Researcher: A loop tyrosine stands out at this site on the target, a bacterial phosphate propanoyltransferase. The target sequence, possibly a single domain, is: MKKILVETSARHVHVTQEDLEILFGKGYQLTHKKDLSQPGQFASNERVTVVGAKKEIPNVSILGPVRSATQVELSLTDARSAGIQALVRESGDIAGTSGCKLVGPCGEVEIKEGVIAAKRHIHMTPADAKEFGVEDKQVVSVKVESNGRSLVFGDVVCRVSDQYALAMHIDTDEANACGGATEGEIIK

The starting minibinder is: QRYQSPEARRALARFLIELYELQERYGRRRTKRLARALMREYAPYFDDPAALLRNVRRVMGLD

Computed backbone of the complex, before any changes:
């Protein structure tokens, strides 16, 4: 049975070019810090503060490249602490979600929606999906083992595209729950 | 929204990169102390360096 990589995604933000320019100044471009495991994605050097009803969360990374809609990904723990409602959603599925205020060095942006807690998912290629016998948007479970905190994650969505690389993504709450496991086994 | 020259944009990016690197290397407490000195090096590029530093500190949790 082939194991898959399990990666932890810390809280982060995706921005439009328009919002980036409000936050950092007209004409500003994200600067590249590190490539991410998914092709074409990178961690930038830029940070923002996410403002909720109860608290601010400073030092939140912006991931690049810029996208068509601004989105804030928080763990449920972070969202509760800040006083922001975070619905569990797939990235990009932001209609009807909460907004928040973002603060940058040069300005602030109020978004009307875009705060989510990311749904657990596995990125895979069509070849990977064939190997595991799964389809795009199929919901599976993933068994992870750790020293004292082994568990089976349910509600894991398969996402299939030629543009992806094989990896499961979980957030920091989920990483803590499973003891920081970095490999998993798909259970259909 | 304040206009920025290309030179000011590049200076802001470099300042942020250096400040973030200091935070990763030395932690928050030492970086808070060093941030003013670092801004003095970049101040000629900005209309209001003190206000910018204040905003950056809030953004990075260094206030």
């Amino acid at each position: 049975m082939k194991k898959i990589l399990v990666e932890t995604s810390a809280r982060h933000v995706h921005v439009t070019q328009e919002d980036l320019e409000i936050l950092f100044g007209k004409g500003y471009q994200l600067t590249h810090k590190k490539d991410l495991s998914q092709p074409g994605q990178f961690a930038s050097n830029e940070r923002v503060t996410v403002v909720g009803a109860k608290k601010e969360i400073p030092n939140v990374s912006i991931l690049g490249p810029v996208r068509s809609a601004t989105q804030v990904e928080l763990s449920l723990t972070d969202a509760r602490s800040a006083g922001i409602q975070a619905l569990v959603r797939e990235s990009g599925d932001i209609a009807g979600t909460s907004g928040c205020k973002l603060v940058g060095p040069c300005g602030e942006v109020e978004i009307k929606e875009g705060v989510i807690a990311a749904k657990r998912h596995i990125h895979m290629t069509p070849a990977d999906a064939k190997e595991f016998g799964v389809e795009d948007k199929q919901v599976v479970s993933v068994k992870v083992e750790s020293n004292g905190r082994s568990l089976v994650f349910g509600d894991v969505v398969c996402r299939v595209s030629d543009q992806y690389a094989l990896a499961m993504h979980i957030d920091t709450d989920e990483a803590n729950a499973c003891g920081g496991a970095t490999e998993g086994e798909i259970i259909k | 929204q304040r206009y920025q020259s290309p030179e000011a944009r590049r200076a802001l990016a470099r300042f942020l990169i250096e400040l973030y690197e200091l935070q990763e290397r030395y932690g928050r407490r030492r970086t808070k102390r060093l941030a003013r000195a670092l801004m003095r090096e970049y101040a000629p590029y900005f209309d209001d360096p003190a206000a910018l530093l204040r905003n950056v500190r809030r953004v990075m949790g260094l206030d």

Modeller: That is target Tyr28, which meets the binder's first helix, while the third helix lies against target Pro105. Structures and outcomes here are computed rather than measured, with each effect resting on how a predicted interface is rated.

Researcher: What does p.Leu16His+p.Ile17Val+p.Glu24Met do?

Modeller: Computed binding goes down sharply. In the starting first helix, Leu16 rests on target Phe24, Ile17 meets target Asn45, and Glu24 forms a salt bridge with target Lys33. The candidate cannot be placed reliably, so I can only infer a cost from the more polar histidine, shorter valine or missing charge.

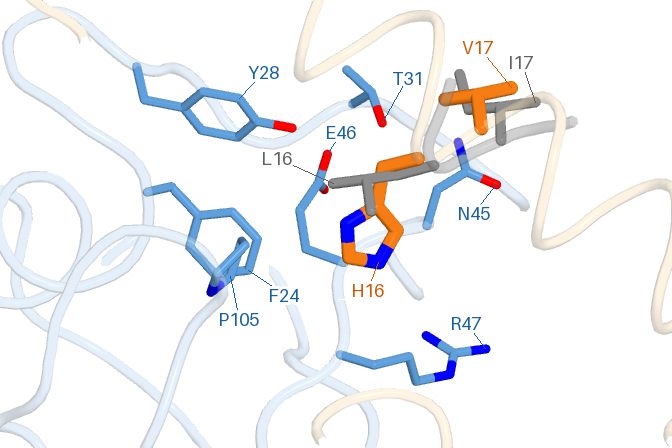
Binder p.Leu16His+p.Ile17Val near target Phe24 and Asn45, with old side chains gray, new ones orange and target residues blue. Throughout, dashed lines are the polar contacts of just the one model drawn; some don't hold up in repeat predictions, and the text doesn't count them.

Researcher: And p.Leu16Tyr+p.Met60Thr?

Modeller: It is predicted to bind far worse, with no trustworthy pose. Binder Met60, in the third helix, only grazes target Pro58 and Asn59 beforehand. Tyrosine may be too bulky for Leu16's place against target Phe24, though the two effects cannot be separated.

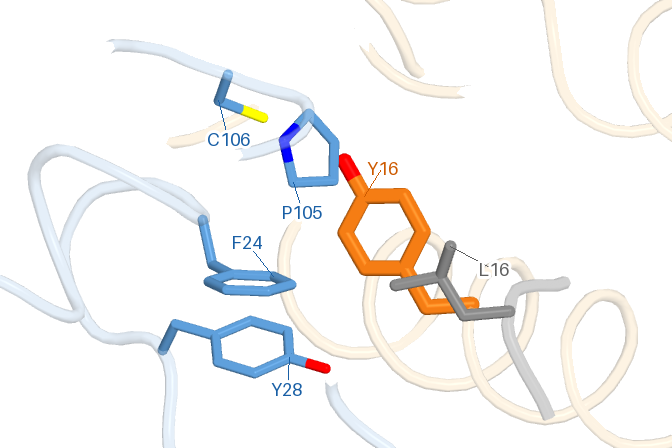
Binder p.Leu16Tyr near target Phe24, Tyr28 and Pro105.

Researcher: How does p.Arg9Glu+p.Val56Thr+p.Val59Phe fare?

Modeller: Predicted affinity decreases greatly, and the pose is uncertain. Binder Arg9 originally hydrogen-bonds to the target's Gly27 backbone, Val56 touches target Pro105, and Val59 nestles among target Arg47, Val48, Val103, Gly104 and Pro105. Charge reversal, added polarity and crowding by a ring are all plausible causes.

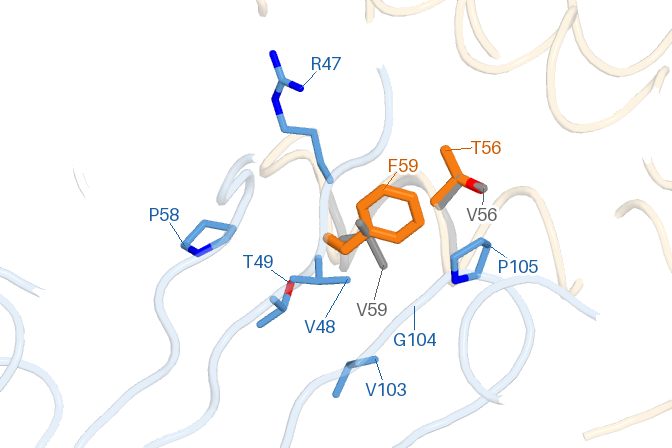
Binder p.Val56Thr+p.Val59Phe beside target Arg47, Val48, Val103 and Pro105.

Researcher: What about p.Leu12Asn+p.Ala13Met?

Modeller: That pair is predicted to weaken binding severely. Both original residues lie against target Tyr28. Binder Met13 stays there, but Asn12 instead hydrogen-bonds to the target's Phe24 backbone, and binder Tyr20 loses target Lys33 as contacts shift along the helix. A polar bond may be poor compensation for leucine's nonpolar cover of the ring.

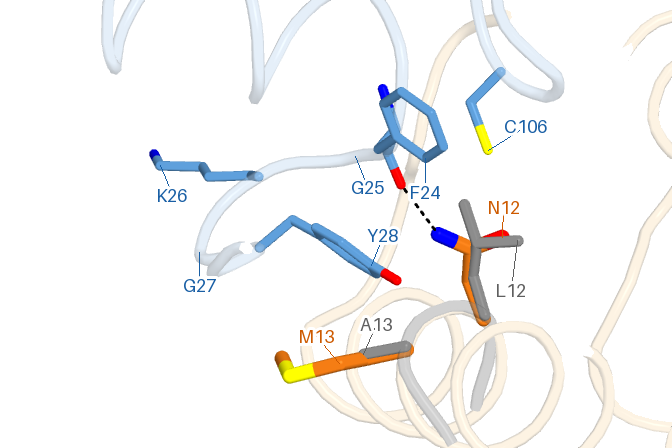
Binder p.Leu12Asn+p.Ala13Met near target Phe24 and Tyr28, with the old binder overlaid on the new pose.

Researcher: And p.Ala13Met+p.Leu16Val?

Modeller: Computed binding goes down steeply. Binder Met13 reaches target Gln29 as well as Tyr28, while Val16 loses the packing against target Phe24. Valine is shorter and less suited to helices than leucine, which may matter, but methionine could also be responsible.

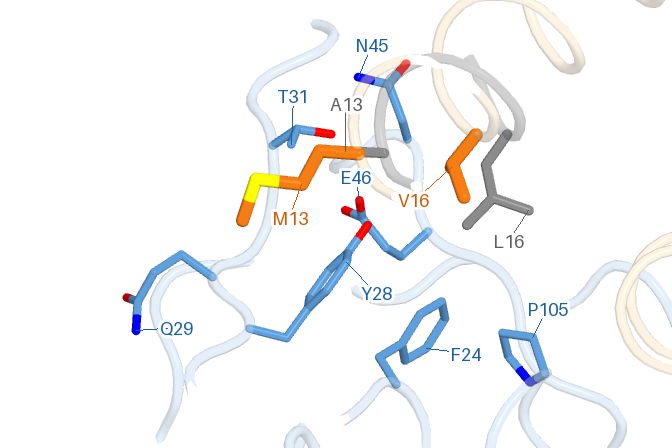
Binder p.Ala13Met+p.Leu16Val with target Phe24, Tyr28 and Gln29.

Researcher: What comes of p.Gln4Asn+p.Gly61Val?

Modeller: This candidate is predicted to bind much worse. Both mutations sit in binder loops. Position 4 trades a hydrogen bond to the target's Phe24 backbone for contact with target Lys26, and position 61 brushes target Asn59 instead of Pro58. Binder Arg58 and Val59 lose their backbone bonds to target Thr49, perhaps because that helix end needs glycine's flexibility.

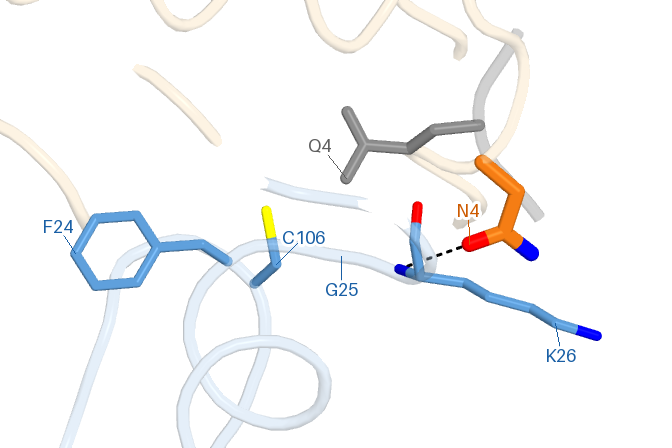
Binder p.Gln4Asn beside target Phe24 and Lys26.

Researcher: How about p.Arg9Lys+p.Glu24Leu?

Modeller: It is predicted to diminish binding greatly. Binder Lys9 keeps the charge and still touches target Gly27, but lacks arginine's hydrogen bond there and its contact with target Tyr28. Binder Leu24 cannot form the salt bridge to target Lys33. Either loss could matter, and the starting design remains the incumbent.

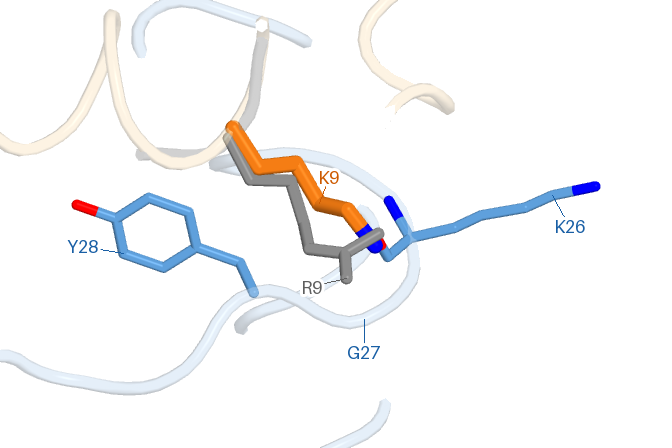
Binder p.Arg9Lys near target Gly27 and Tyr28.

Researcher: What does p.Arg9Ile+p.Met60Tyr do?

Modeller: Predicted affinity increases, making this the incumbent. Binder Ile9 gives up the bond to target Gly27 but packs against Gly25 and Tyr28 in that loop. Where methionine hardly made contact, Tyr60 lies against target Arg47 and hydrogen-bonds to the target backbone at Asn45 and Arg47, plausibly outweighing that loss. Binder Tyr20 also loses its hydrogen bond to target Lys33, while binder Arg58 no longer sits near the like-charged target Lys101.

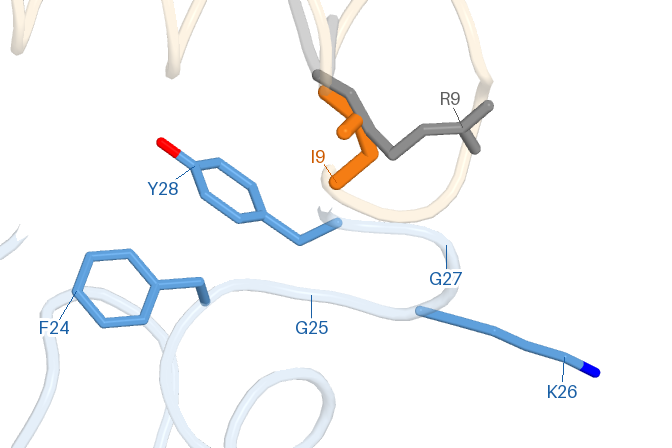
Binder p.Arg9Ile with target Gly25, Gly27 and Tyr28.

Researcher: And p.Ala13Met+p.Leu52Phe+p.Arg58Lys?

Modeller: Computed binding goes down heavily, leaving no dependable pose. In the incumbent, Arg58 forms salt bridges with target Glu56 and Glu108, which lysine may span less well. The larger residues at binder positions 13 and 52 might also crowd target Tyr28 and Pro105.

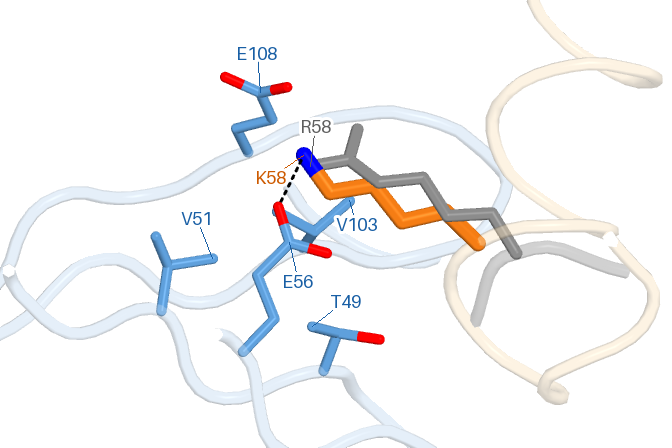
Binder p.Arg58Lys near target Glu56, Val103 and Glu108.

Researcher: What about p.Ile17Leu+p.Tyr60Phe?

Modeller: Predicted binding is about the same, so the incumbent stays. Binder Leu17 keeps target Asn45 but loses Thr31. Without the hydroxyl, Phe60 loses tyrosine's hydrogen bonds, though its backbone bonds to target Asn59. Target Lys33 exchanges its salt bridge with binder Glu24 for a hydrogen bond with Tyr20. These changes may cancel, so the hydroxyl does not look indispensable.

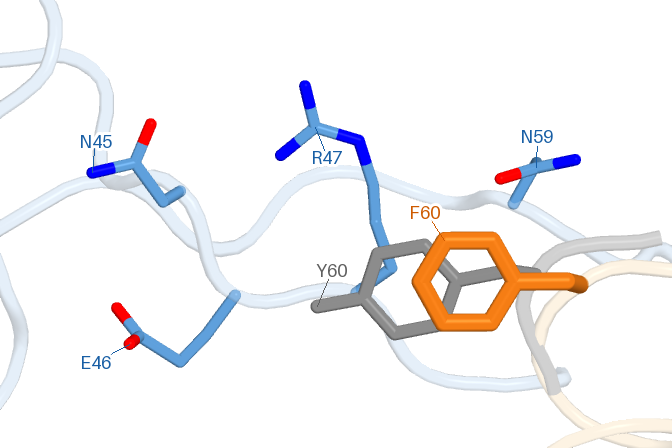
Binder p.Tyr60Phe beside target Asn45, Arg47 and Asn59.

Researcher: How does p.Gln4Glu+p.Val59Asp fare?

Modeller: It is predicted to bind far worse. Binder Glu4 makes fuller contact with target Lys26. Asp59 hydrogen-bonds to target Thr49, but of valine's packing partners it retains only Gly104, and binder Arg58 loses its bridge to target Glu56. Placing a charge in a largely nonpolar hollow is a likely cost.

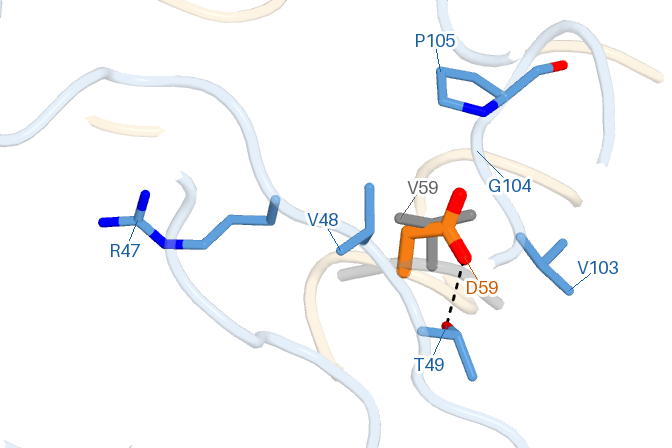
Binder p.Val59Asp among target Val48, Thr49, Val103 and Gly104.

Researcher: And p.Leu12Tyr+p.Ala13Asp?

Modeller: Predicted affinity decreases sharply. Binder Leu12 and Ala13 offer target Tyr28 a compact nonpolar surface, which a bulky ring and a carboxylate could spoil. The new pose is too uncertain to confirm that.

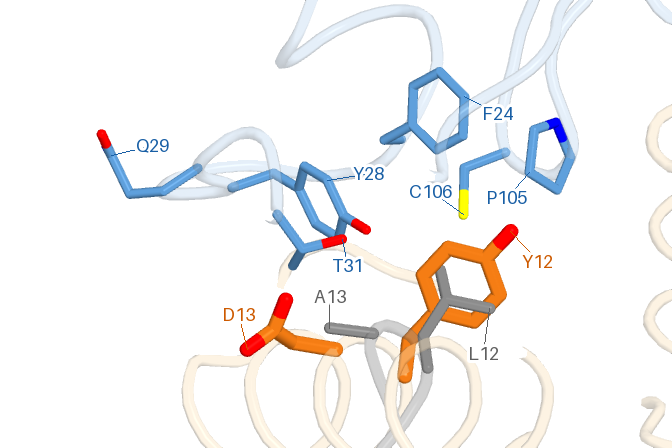
Binder p.Leu12Tyr+p.Ala13Asp near target Phe24 and Tyr28.

Researcher: What comes of p.Gln4Phe+p.Glu21Asp?

Modeller: The pair is predicted to strengthen binding, and both mutations carry forward. The incumbent's Gln4 only skims target Lys26, whereas Phe4 packs against target Cys106. In the first helix, Asp21 forms a salt bridge with target Lys33, which glutamate scarcely touched. Either gain may offset binder Arg58's lost backbone bond to target Thr49.

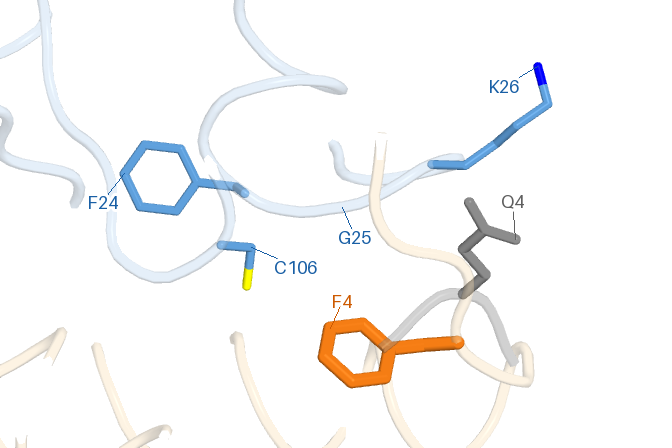
Binder p.Gln4Phe with target Lys26 and Cys106.

Researcher: How about p.Phe4Tyr+p.Glu24Tyr?

Modeller: Computed binding goes down. Binder Tyr4 still meets target Cys106, but Tyr24 finds no lasting partner. The lost salt bridge to target Lys33 seems the likelier cause, though it is not isolated.

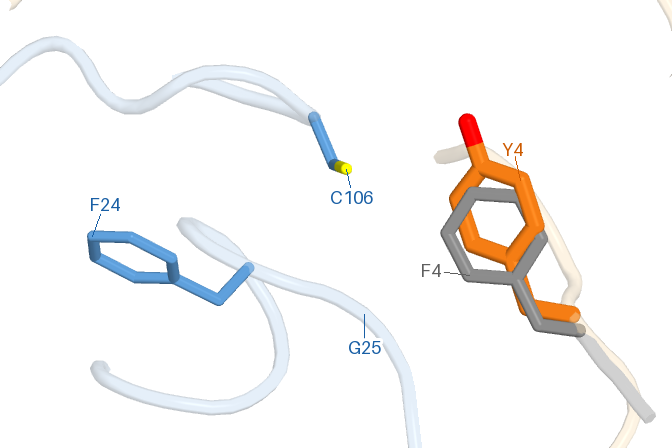
Binder p.Phe4Tyr beside target Gly25 and Cys106.

Researcher: What does p.Gln1Met+p.Tyr3Asp+p.Ala13Leu do?

Modeller: It is predicted to weaken binding greatly. In the binder's opening loop, position 1 grazes target Ile22 either way, while Asp3 loses tyrosine's packing against target Lys26. Leu13 touches target Tyr28 and Thr31, but binder Leu12 and Ile17 lose their contacts, suggesting that it displaces its neighbours.

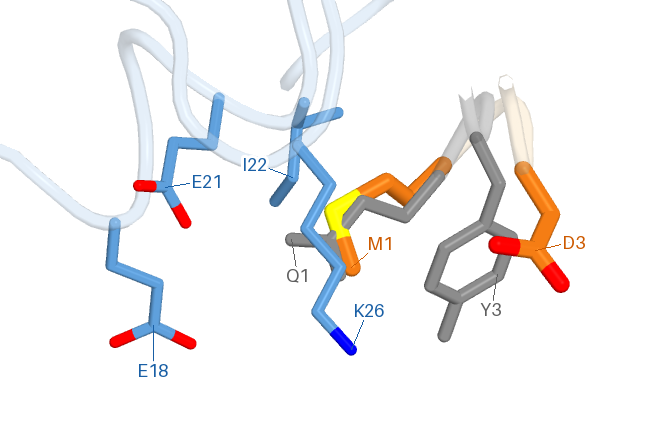
Binder p.Gln1Met+p.Tyr3Asp near target Ile22 and Lys26.

Researcher: And p.Ile9Arg+p.Tyr20Val+p.Leu34Glu?

Modeller: This candidate is predicted to bind better and becomes the incumbent. Binder Arg9 regains its hydrogen bond to the target's Gly27 backbone and packs against Gly27 and Tyr28. Val20 keeps target Asn45 but gives up Lys33 and Arg47. Position 34, in the binder's second helix, has no stable target contact before or after. The restored bond may help, but the contacts cannot apportion the gain.

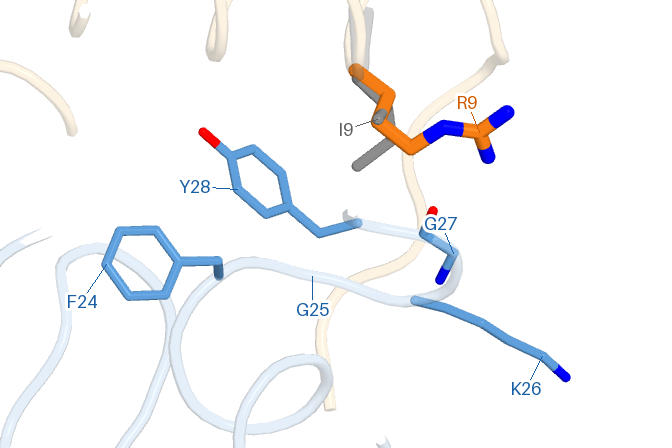
Binder p.Ile9Arg with target Gly25, Gly27 and Tyr28.

Researcher: Which design is best overall?

Modeller: This incumbent, which is predicted to bind far better than the start, with a confidently modelled interface. It carries p.Gln4Phe+p.Tyr20Val+p.Glu21Asp+p.Leu34Glu+p.Met60Tyr and reads: QRYFSPEARRALARFLIELVDLQERYGRRRTKREARALMREYAPYFDDPAALLRNVRRVYGLD

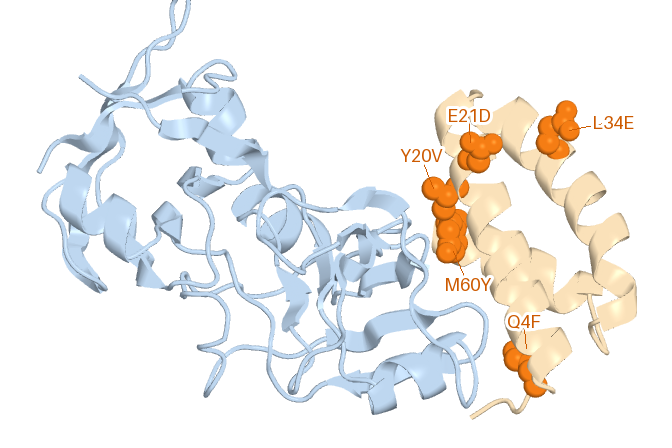
The final complex, with the target pale blue, the binder pale orange and side chains that differ from the start as orange spheres.

Researcher: What does this target want from a binder?

Modeller: The mutations come in groups, so individual preferences are inferences. Around target Phe24, Gly27 and Tyr28, the predictions favor leucines at binder positions 12 and 16, a small alanine at 13, and arginine at 9, where isoleucine also appears workable. They favor aromatics at binder positions 3 and 4, against target Lys26 and Cys106, and an acid at 24 facing target Lys33. Binder Asp21's bridge is absent from the final model, so its role is less certain.

On the third helix, they favor valines at 56 and 59 against the target's Pro105 patch, and an aromatic at 60, where tyrosine can bond to the target backbone. They argue against bulk or charge at binder positions 13 and 59, polar replacements at 12 and 16, and removing the negative charge at 24.